An antibody against a putative secreted protein from Actinomycetes

Let us begin with an isoleucine, a greasy side chain at the point where a loop turns into a helix, in a site otherwise rich in charged residues. It belongs to our target, a putative secreted protein from Actinomycetes, or possibly one domain of it. All the structures and changes in binding that follow were predicted, and none was measured.

The target sequence: MAKPVRARRLTEDEGRRLLNYVRRGKQGTIRMRRAMITLASSSGTPAPSIARLVAADPDTVRDVIHDFNARGLAALGPS

The starting antibody Fv: VH: DVQLQESGPSLVKPSQTLSLTCSVTGDSIGNDIWSWIRKFPGNRLEYMGYVDDEDSTGYNPSLKSRISITRDTSKNQYYLDLNSVTTEDTATYYCANDNSKYWGQGTLVTVSA VL: DIVLTQSPATLSVTPGNSVSLSCRASQSVSEGLHWYQQKSHESPRLLIKYVSRRVSGIPSRFSGSGSGTDFTLSINSVETEDFGMYFCQQILSDHATFGGGTKLEIK

Predicted starting complex, target first:
Amino acid sequence: MAKPVRARRLTEDEGRRLLNYVRRGKQGTIRMRRAMITLASSSGTPAPSIARLVAADPDTVRDVIHDFNARGLAALGPS
Amino acid sequence: DVQLQESGPSLVKPSQTLSLTCSVTGDSIGNDIWSWIRKFPGNRLEYMGYVDDEDSTGYNPSLKSRISITRDTSKNQYYLDLNSVTTEDTATYYCANDNSKYWGQGTLVTVSA
Amino acid sequence: DIVLTQSPATLSVTPGNSVSLSCRASQSVSEGLHWYQQKSHESPRLLIKYVSRRVSGIPSRFSGSGSGTDFTLSINSVETEDFGMYFCQQILSDHATFGGGTKLEIK
């Protein structure tokens, strides 16, 4: 069984930038969704719950979280 | 099931523009980021670039002045244009989605006089 | 550019034996390293993502390990369908780069 994945602790700057994407970003975009996933995960929401909330496949949510842990905010863009 | 299919000419003359189409079925291209990758003779792979859901693009620096990737969501297709080709652009060209789960079959394009 | 060096270039193995394929990065890629298989006349197939996460449907005989600059793909008890090319890919830079590949062939 795969281990649950969680976004690592955000730096203060990362938290501000992610919130800015969510509050001021263009709605319905991949970047917006990835920002929401990262924020929710860093706050402790499990990937399956995030997937239901954002209407995404759970594997997609886990990929976003792993990508953030690997490369930080660059993960909001293409890999 | 999502499926990708490359189409376009198999032979292009030097100095011309190589133009390819990727047709996607099974999901909307508006929901993902879409890439072009090519494989040269000798099995070297090169990431060429992408277009995202906001029509933003990013290109391999080695191709930056020659490459254009665009999309048409109404046709569920995205495109590669590579200008001023030489024989060194001979390769098999693949379309793929961002997380590399779905790939086209690949199309061999030969650049020859 | 981050250069990925794969070794050996060719690896000959008798089916049933185990092998390890090496990928070394010119600078740290953290956990941003994927492995692909490509058989003759087929498209690349993602096997392992983020160093060690096997893609759904990939047999358990494939595993990945490593960190930073040194990475390994292991195939336990190679089967005849496993012969082909294997590529590593890093995802940290602005554009992905691939290693030069290892050809796995029958001994």

H: and L: mark the antibody's heavy and light chains, and residues without a prefix are the target's. Numbering runs sequentially along each chain, with no antibody scheme applied.

Our isoleucine was Ile30. At the start, H:Ile33 and H:Asp53 lay against it, and the aspartate also hydrogen bonded to its backbone. H:Asp98 paired with Arg34, near the target's tail of Pro78 and Ser79. The light chain covered a helical stretch from Asp59 to Arg71. Each new design was made from, and compared with, the best so far, which I will call the working design.

The first design had phenylalanine in place of H:Asn31, lysine in place of H:Glu54 and glycine in place of L:Arg53. It was far less likely to bind, by the model. No reliable complex emerged, so we have only the old contacts to reason from. The asparagine had grazed Ile30, the glutamate had rested on Thr29, and the arginine had paired with Asp59 and Asp63 and hydrogen bonded to His66. Glycine could do none of the arginine's work, and lysine may have been unwelcome near Arg31, but the blame could not be divided.

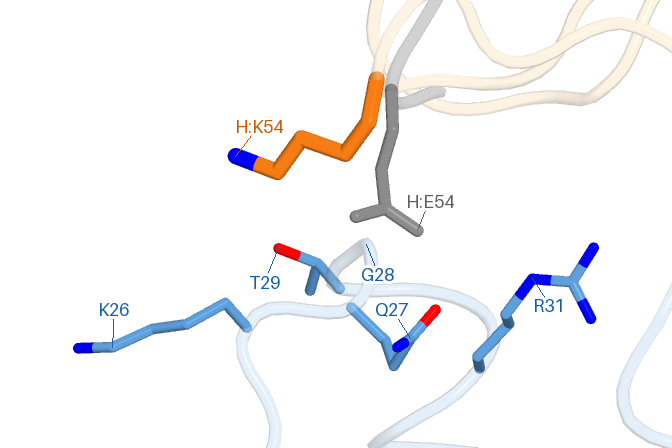
Lysine in place of H:Glu54 near Lys26, Thr29 and Arg31, with the old side chain gray, the new one orange and the target's residues blue. Here and below, any dashes link polar atoms that lie close in one sampled model; the description keeps to bonds found in a majority of the models.

Next came methionine in place of H:Ile33, tryptophan in place of H:Asp53 and serine in place of L:Ile91. Together they were predicted to be severely damaging, and the model could not place the antibody with confidence. Both heavy-chain positions had touched Ile30, whereas L:Ile91 had only skimmed the target. Tryptophan is much larger than aspartate and cannot accept a hydrogen bond as a carboxylate does, which made it one plausible culprit.

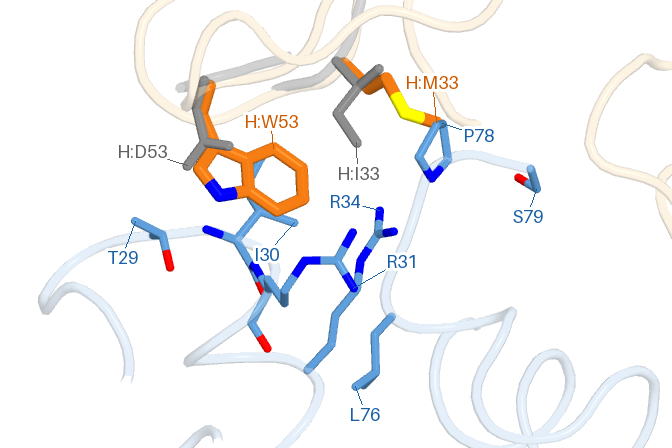
Tryptophan in place of H:Asp53 and methionine in place of H:Ile33, laid onto the earlier pose beside Ile30, Arg34 and Pro78.

Histidine in place of L:Ile91, on its own, was computed to be favorable. The isoleucine had been just within reach of Asp67, Arg71 and Ser79. The histidine settled against Arg71 and Ser79 and hydrogen bonded to the serine's backbone, while H:Asp98 gained further contact with that serine. A polar ring apparently suited this polar corner better than a hydrocarbon did. This became the working design.

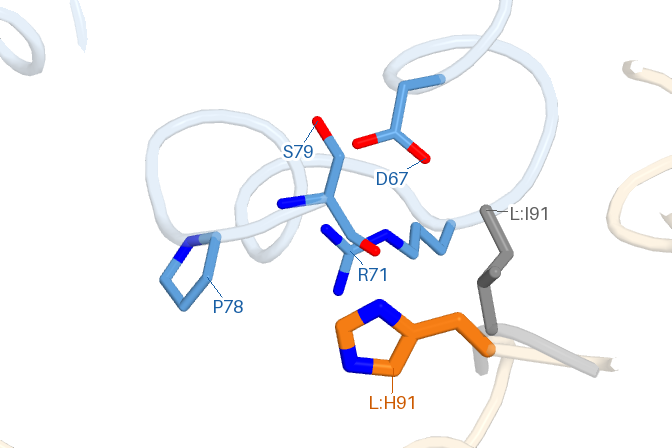
Histidine in place of L:Ile91, with Asp67, Arg71, Pro78 and Ser79.

The fourth design combined aspartate in place of H:Glu54, tryptophan in place of L:Tyr50 and methionine in place of L:Leu92. Predicted affinity was lower. The shorter acid moved from Thr29 to Gly28, H:Asp52 found a salt bridge with Arg31, and methionine reached Ala70 as well as Arg71. Tryptophan still covered His66 and Asp67 but lacked the tyrosine's hydrogen bond to the backbone of Asp63. That loss might have contributed, though the contacts gave no clear explanation.

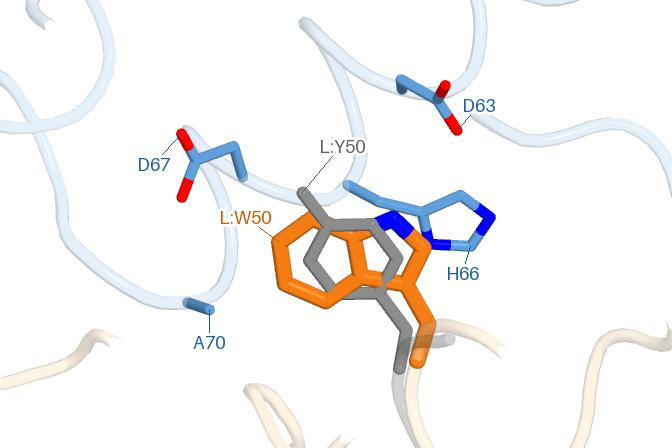
Tryptophan in place of L:Tyr50, facing Asp63, His66, Asp67 and Ala70.

With lysine in place of L:Ser30, predicted affinity was essentially unchanged. The serine had brushed Asn69 and Ala70, and the lysine brushed only Ala70, its charge finding no partner. The bond from L:Tyr50 to Asp63 disappeared here too, so losing it was not necessarily costly. The working design kept its serine.

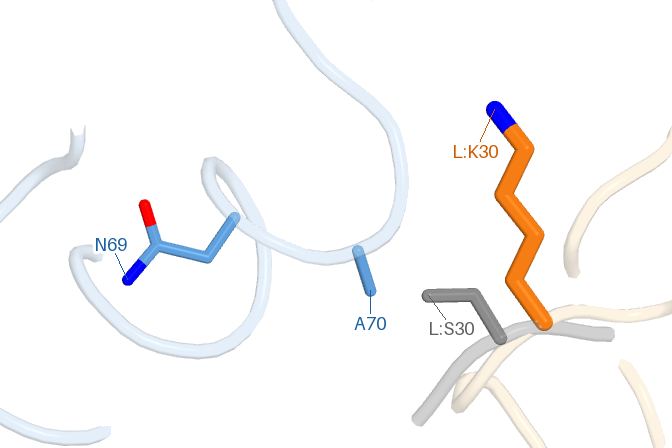
Lysine in place of L:Ser30, beside Asn69 and Ala70.

Then we had tyrosine in place of H:Asp53, leucine in place of L:Gly32 and arginine in place of L:His91. This set was predicted to be very harmful, and it yielded no dependable structure of the complex. The aspartate's bond to Ile30 was forfeited, the histidine that had engaged Ser79 was gone, and leucine added bulk where glycine had sat close to Ala70. Every side chain grew, so crowding was a reasonable guess.

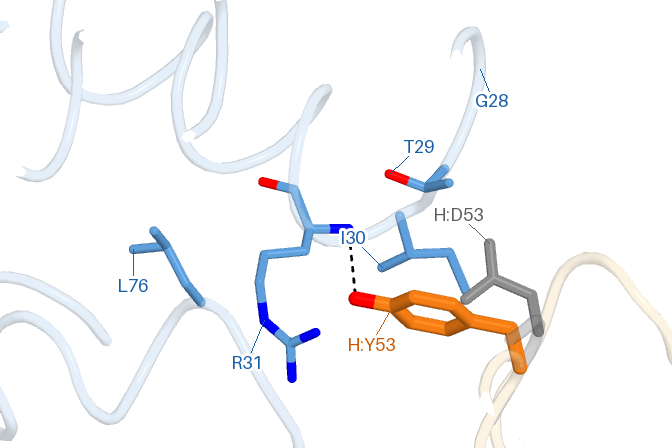
Tyrosine in place of H:Asp53, near Thr29, Ile30 and Arg31.

Tyrosine in place of L:Leu92 was predicted to be tolerated, with no real gain. Leucine had leaned on Arg71, and the ring leaned on Ala70 instead, seemingly an even trade. The L:Tyr50 hydrogen bond again dropped out. The change was not kept.

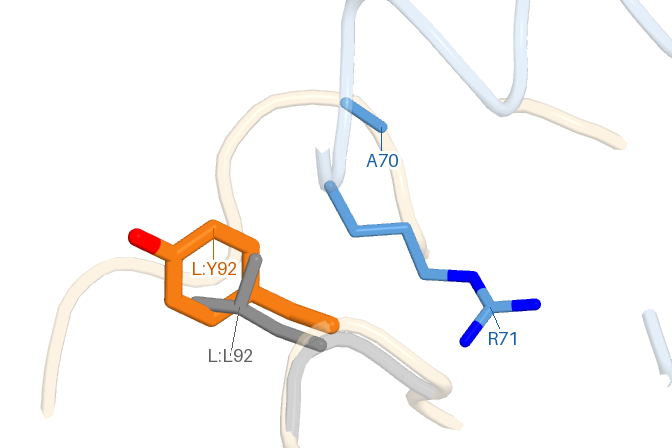
Tyrosine in place of L:Leu92, next to Ala70 and Arg71.

Phenylalanine in place of L:Leu92 was computed to be neutral. It made only glancing contact with Ala70 and Arg71, and the same L:Tyr50 bond was missing. Since even this looser fit cost nothing evident, the position appeared to accept large side chains without depending on them. Leucine stayed.

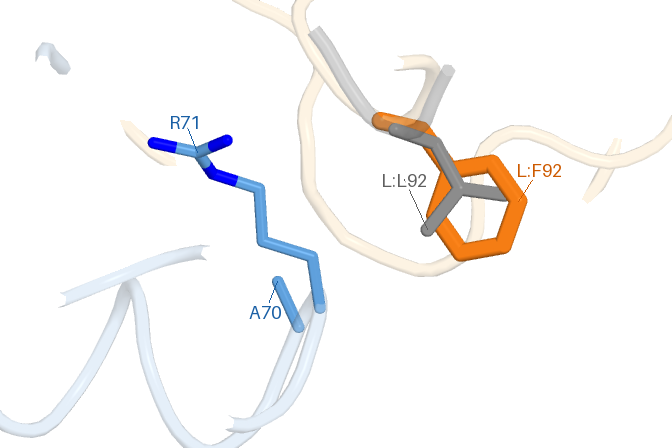
Phenylalanine in place of L:Leu92, alongside Ala70 and Arg71.

The ninth design brought tryptophan in place of H:Ile33, asparagine in place of L:Lys49 and lysine in place of L:Tyr50. It was computed to be highly unfavorable, with no trustworthy binding arrangement. The isoleucine had fitted against Ile30 and Pro78, where tryptophan may have been too big. L:Lys49, a framework residue, had formed salt bridges with Asp59 and Asp63, which a neutral amide cannot do. And the aromatic cover over His66 and Asp67 was removed. Any of these could have mattered.

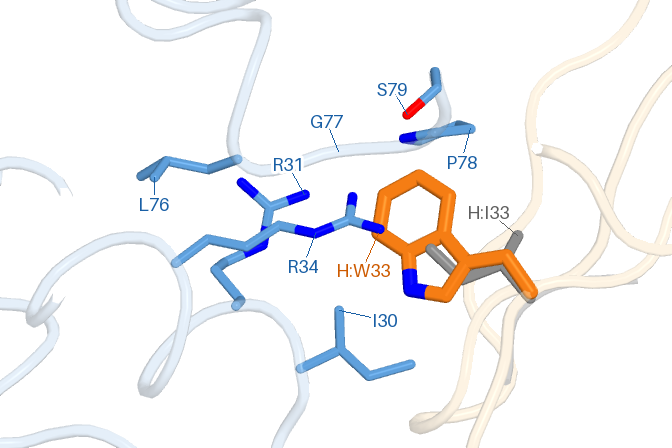
Tryptophan in place of H:Ile33, superimposed on the earlier pose near Ile30, Arg34 and Pro78.

Now consider histidine in place of H:Tyr50, aspartate in place of L:Glu31 and histidine in place of L:Arg53. By the model, this design was less likely to bind. Yet the heavy-chain histidine still touched Pro78, and the light-chain histidine retained the packing and hydrogen bond with His66 while shedding a like-charge encounter with Arg62. The aspartate lost only a faint touch on His66. These contacts did not account for the decline, and the design was set aside.

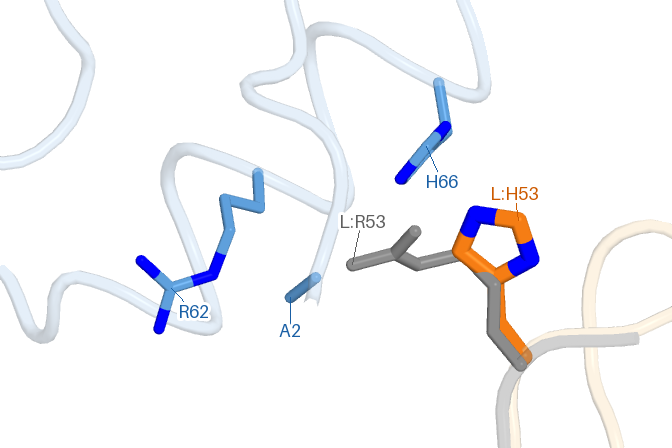
Histidine in place of L:Arg53, with Ala2, Arg62 and His66.

Another design carried glutamine in place of H:Asp98, lysine in place of L:His91 and tyrosine in place of L:Leu92. The combination was predicted to be advantageous. Glutamine kept contact with Pro78 but gave up the salt bridge to Arg34 and the hydrogen bonds to Ser79. Lysine bonded to Ser79 through its own backbone, without the histidine's packing, and tyrosine shifted the neighboring contact from Arg71 to Ala70. A thinner set of contacts hardly explained a gain. Tyrosine alone had been neutral, which pointed to the other changes or to their joint effect. All three entered the working design.

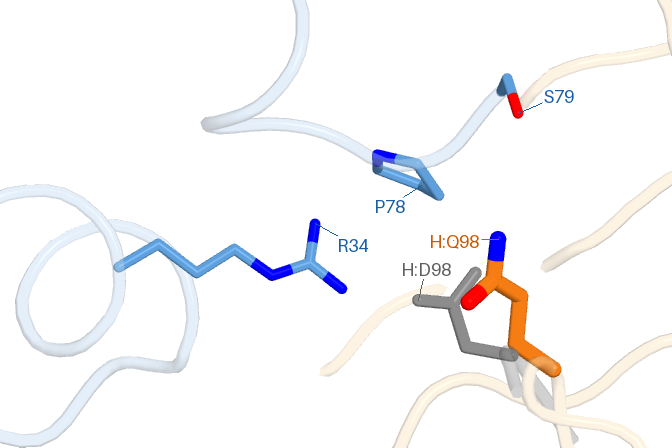
Glutamine in place of H:Asp98, near Arg34, Pro78 and Ser79.

On that background came valine in place of H:Gly58, glycine in place of H:Ser100 and tyrosine in place of L:Arg53. Predicted affinity was higher. Valine supplied a hydrophobic contact with Pro78 where glycine had offered none, and H:100 had no steady contact before or after. The tyrosine lay against Lys3 and His66, surrendering the arginine's salt bridges to Asp59 and Asp63 but also removing a positive charge from beside Arg62.

The wider interface shifted too. L:Ser30 hydrogen bonded to the backbone of Ala70, L:Tyr92 reached Arg71, and L:Asp94 formed a salt bridge with that arginine. Meanwhile H:Ile33 and H:Gln98 let go of Pro78, and L:Lys91 lost its bond to Ser79. No single change could claim the credit, and all three were carried forward.

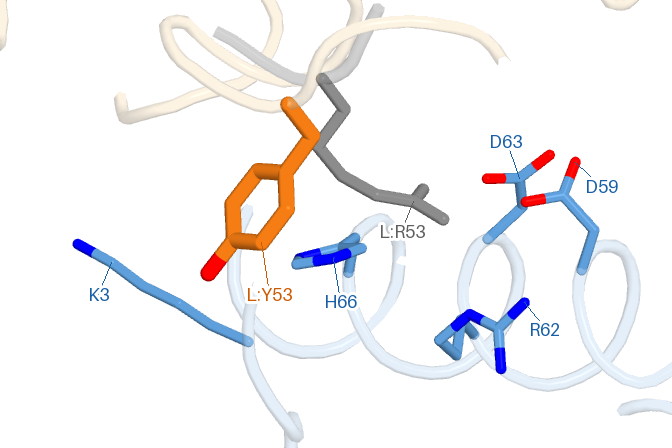
Tyrosine in place of L:Arg53, among Lys3, Asp59, Arg62, Asp63 and His66.

Serine in place of L:Ala96 was predicted to be harmless but no help. Neither residue made lasting contact with the target, so the added hydroxyl presumably had nothing there to bond with. The working design stood.

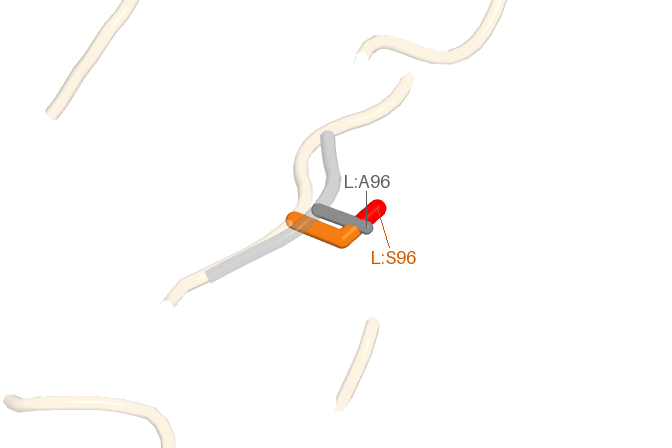
Serine in place of L:Ala96, with no target residue near enough to draw.

Leucine in place of H:Asp53, with nothing else altered, made binding far less likely, by the model. The antibody no longer took up a well-defined position. Leucine is close to aspartate in size and might seem a natural partner for Ile30, but it cannot hydrogen bond to that residue's backbone. The start of a helix exposes backbone NH groups that welcome a carboxylate, so this polar contact was probably what mattered. That reading also fitted the designs with tryptophan and tyrosine here, although those carried other changes.

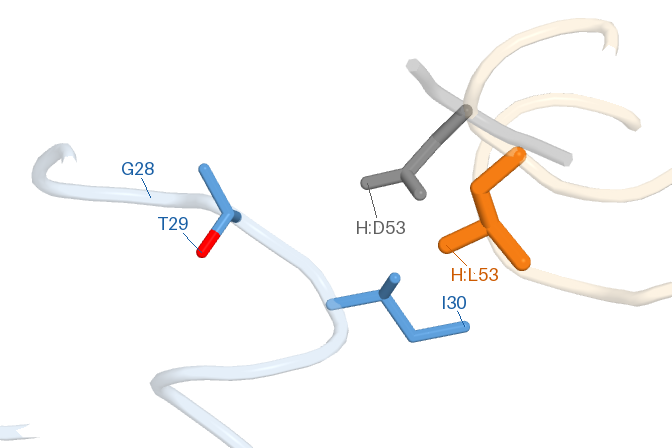
Leucine in place of H:Asp53, beside Gly28, Thr29 and Ile30.

Valine in place of H:Ile33, asparagine in place of H:Ser56 and glutamate in place of L:Ser52 left predicted affinity about where it was. The smaller valine only grazed Ile30 and Arg34, asparagine made firmer contact with Pro78 than serine had, and the glutamate, like the serine before it, stayed clear of the target. A small loss and a small gain may have cancelled. None was adopted.

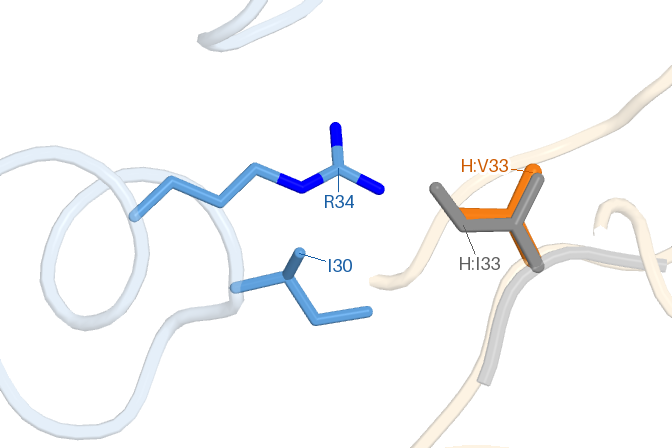
Valine in place of H:Ile33, with Ile30 and Arg34.

The best design overall was therefore the twelfth, with a confidently modelled interface and a predicted affinity far above that of the start. It differed from the start in having H:Val58, H:Gln98, H:Gly100, L:Tyr53, L:Lys91 and L:Tyr92.

Its sequence: VH: DVQLQESGPSLVKPSQTLSLTCSVTGDSIGNDIWSWIRKFPGNRLEYMGYVDDEDSTVYNPSLKSRISITRDTSKNQYYLDLNSVTTEDTATYYCANQNGKYWGQGTLVTVSA VL: DIVLTQSPATLSVTPGNSVSLSCRASQSVSEGLHWYQQKSHESPRLLIKYVSYRVSGIPSRFSGSGSGTDFTLSINSVETEDFGMYFCQQKYSDHATFGGGTKLEIK

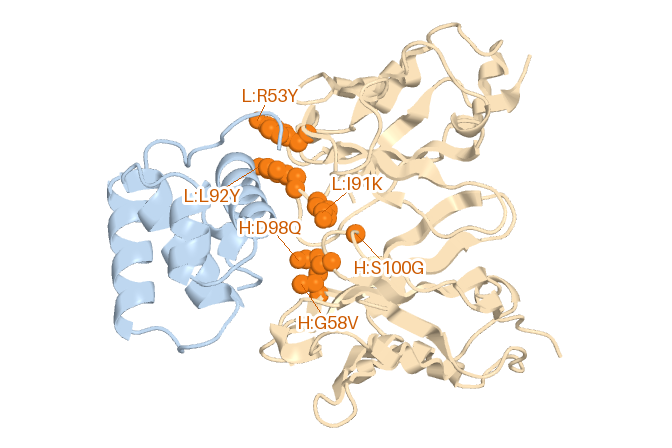
The whole final complex, with the target pale blue, the binder pale orange and the side chains that differ from the start as orange spheres.

So what did this target want? Most clearly, the predictions favored aspartate at H:53, bonded to the backbone of Ile30. Around it they favored a modest branched hydrophobic residue at H:33, an acid at H:54 near Arg31, and valine at H:58 against Pro78. Along the other helix, the preferred design offered L:Lys49 to Asp59 and Asp63, tyrosines at L:50 and L:53 around His66, L:Ser30 to Ala70, and L:Asp94 to Arg71. These choices were supported as a set, rather than one by one.

The predictions preferred histidine to isoleucine at L:91, and lysine there in company with H:Gln98 and L:Tyr92. They were lenient about large side chains at L:92, and did not require the original salt bridges from H:98 or L:53. What they argued against was a hydrophobic or aromatic residue at H:53 and, less certainly, tryptophan at H:33 or giving up L:Lys49 and L:Tyr50 together.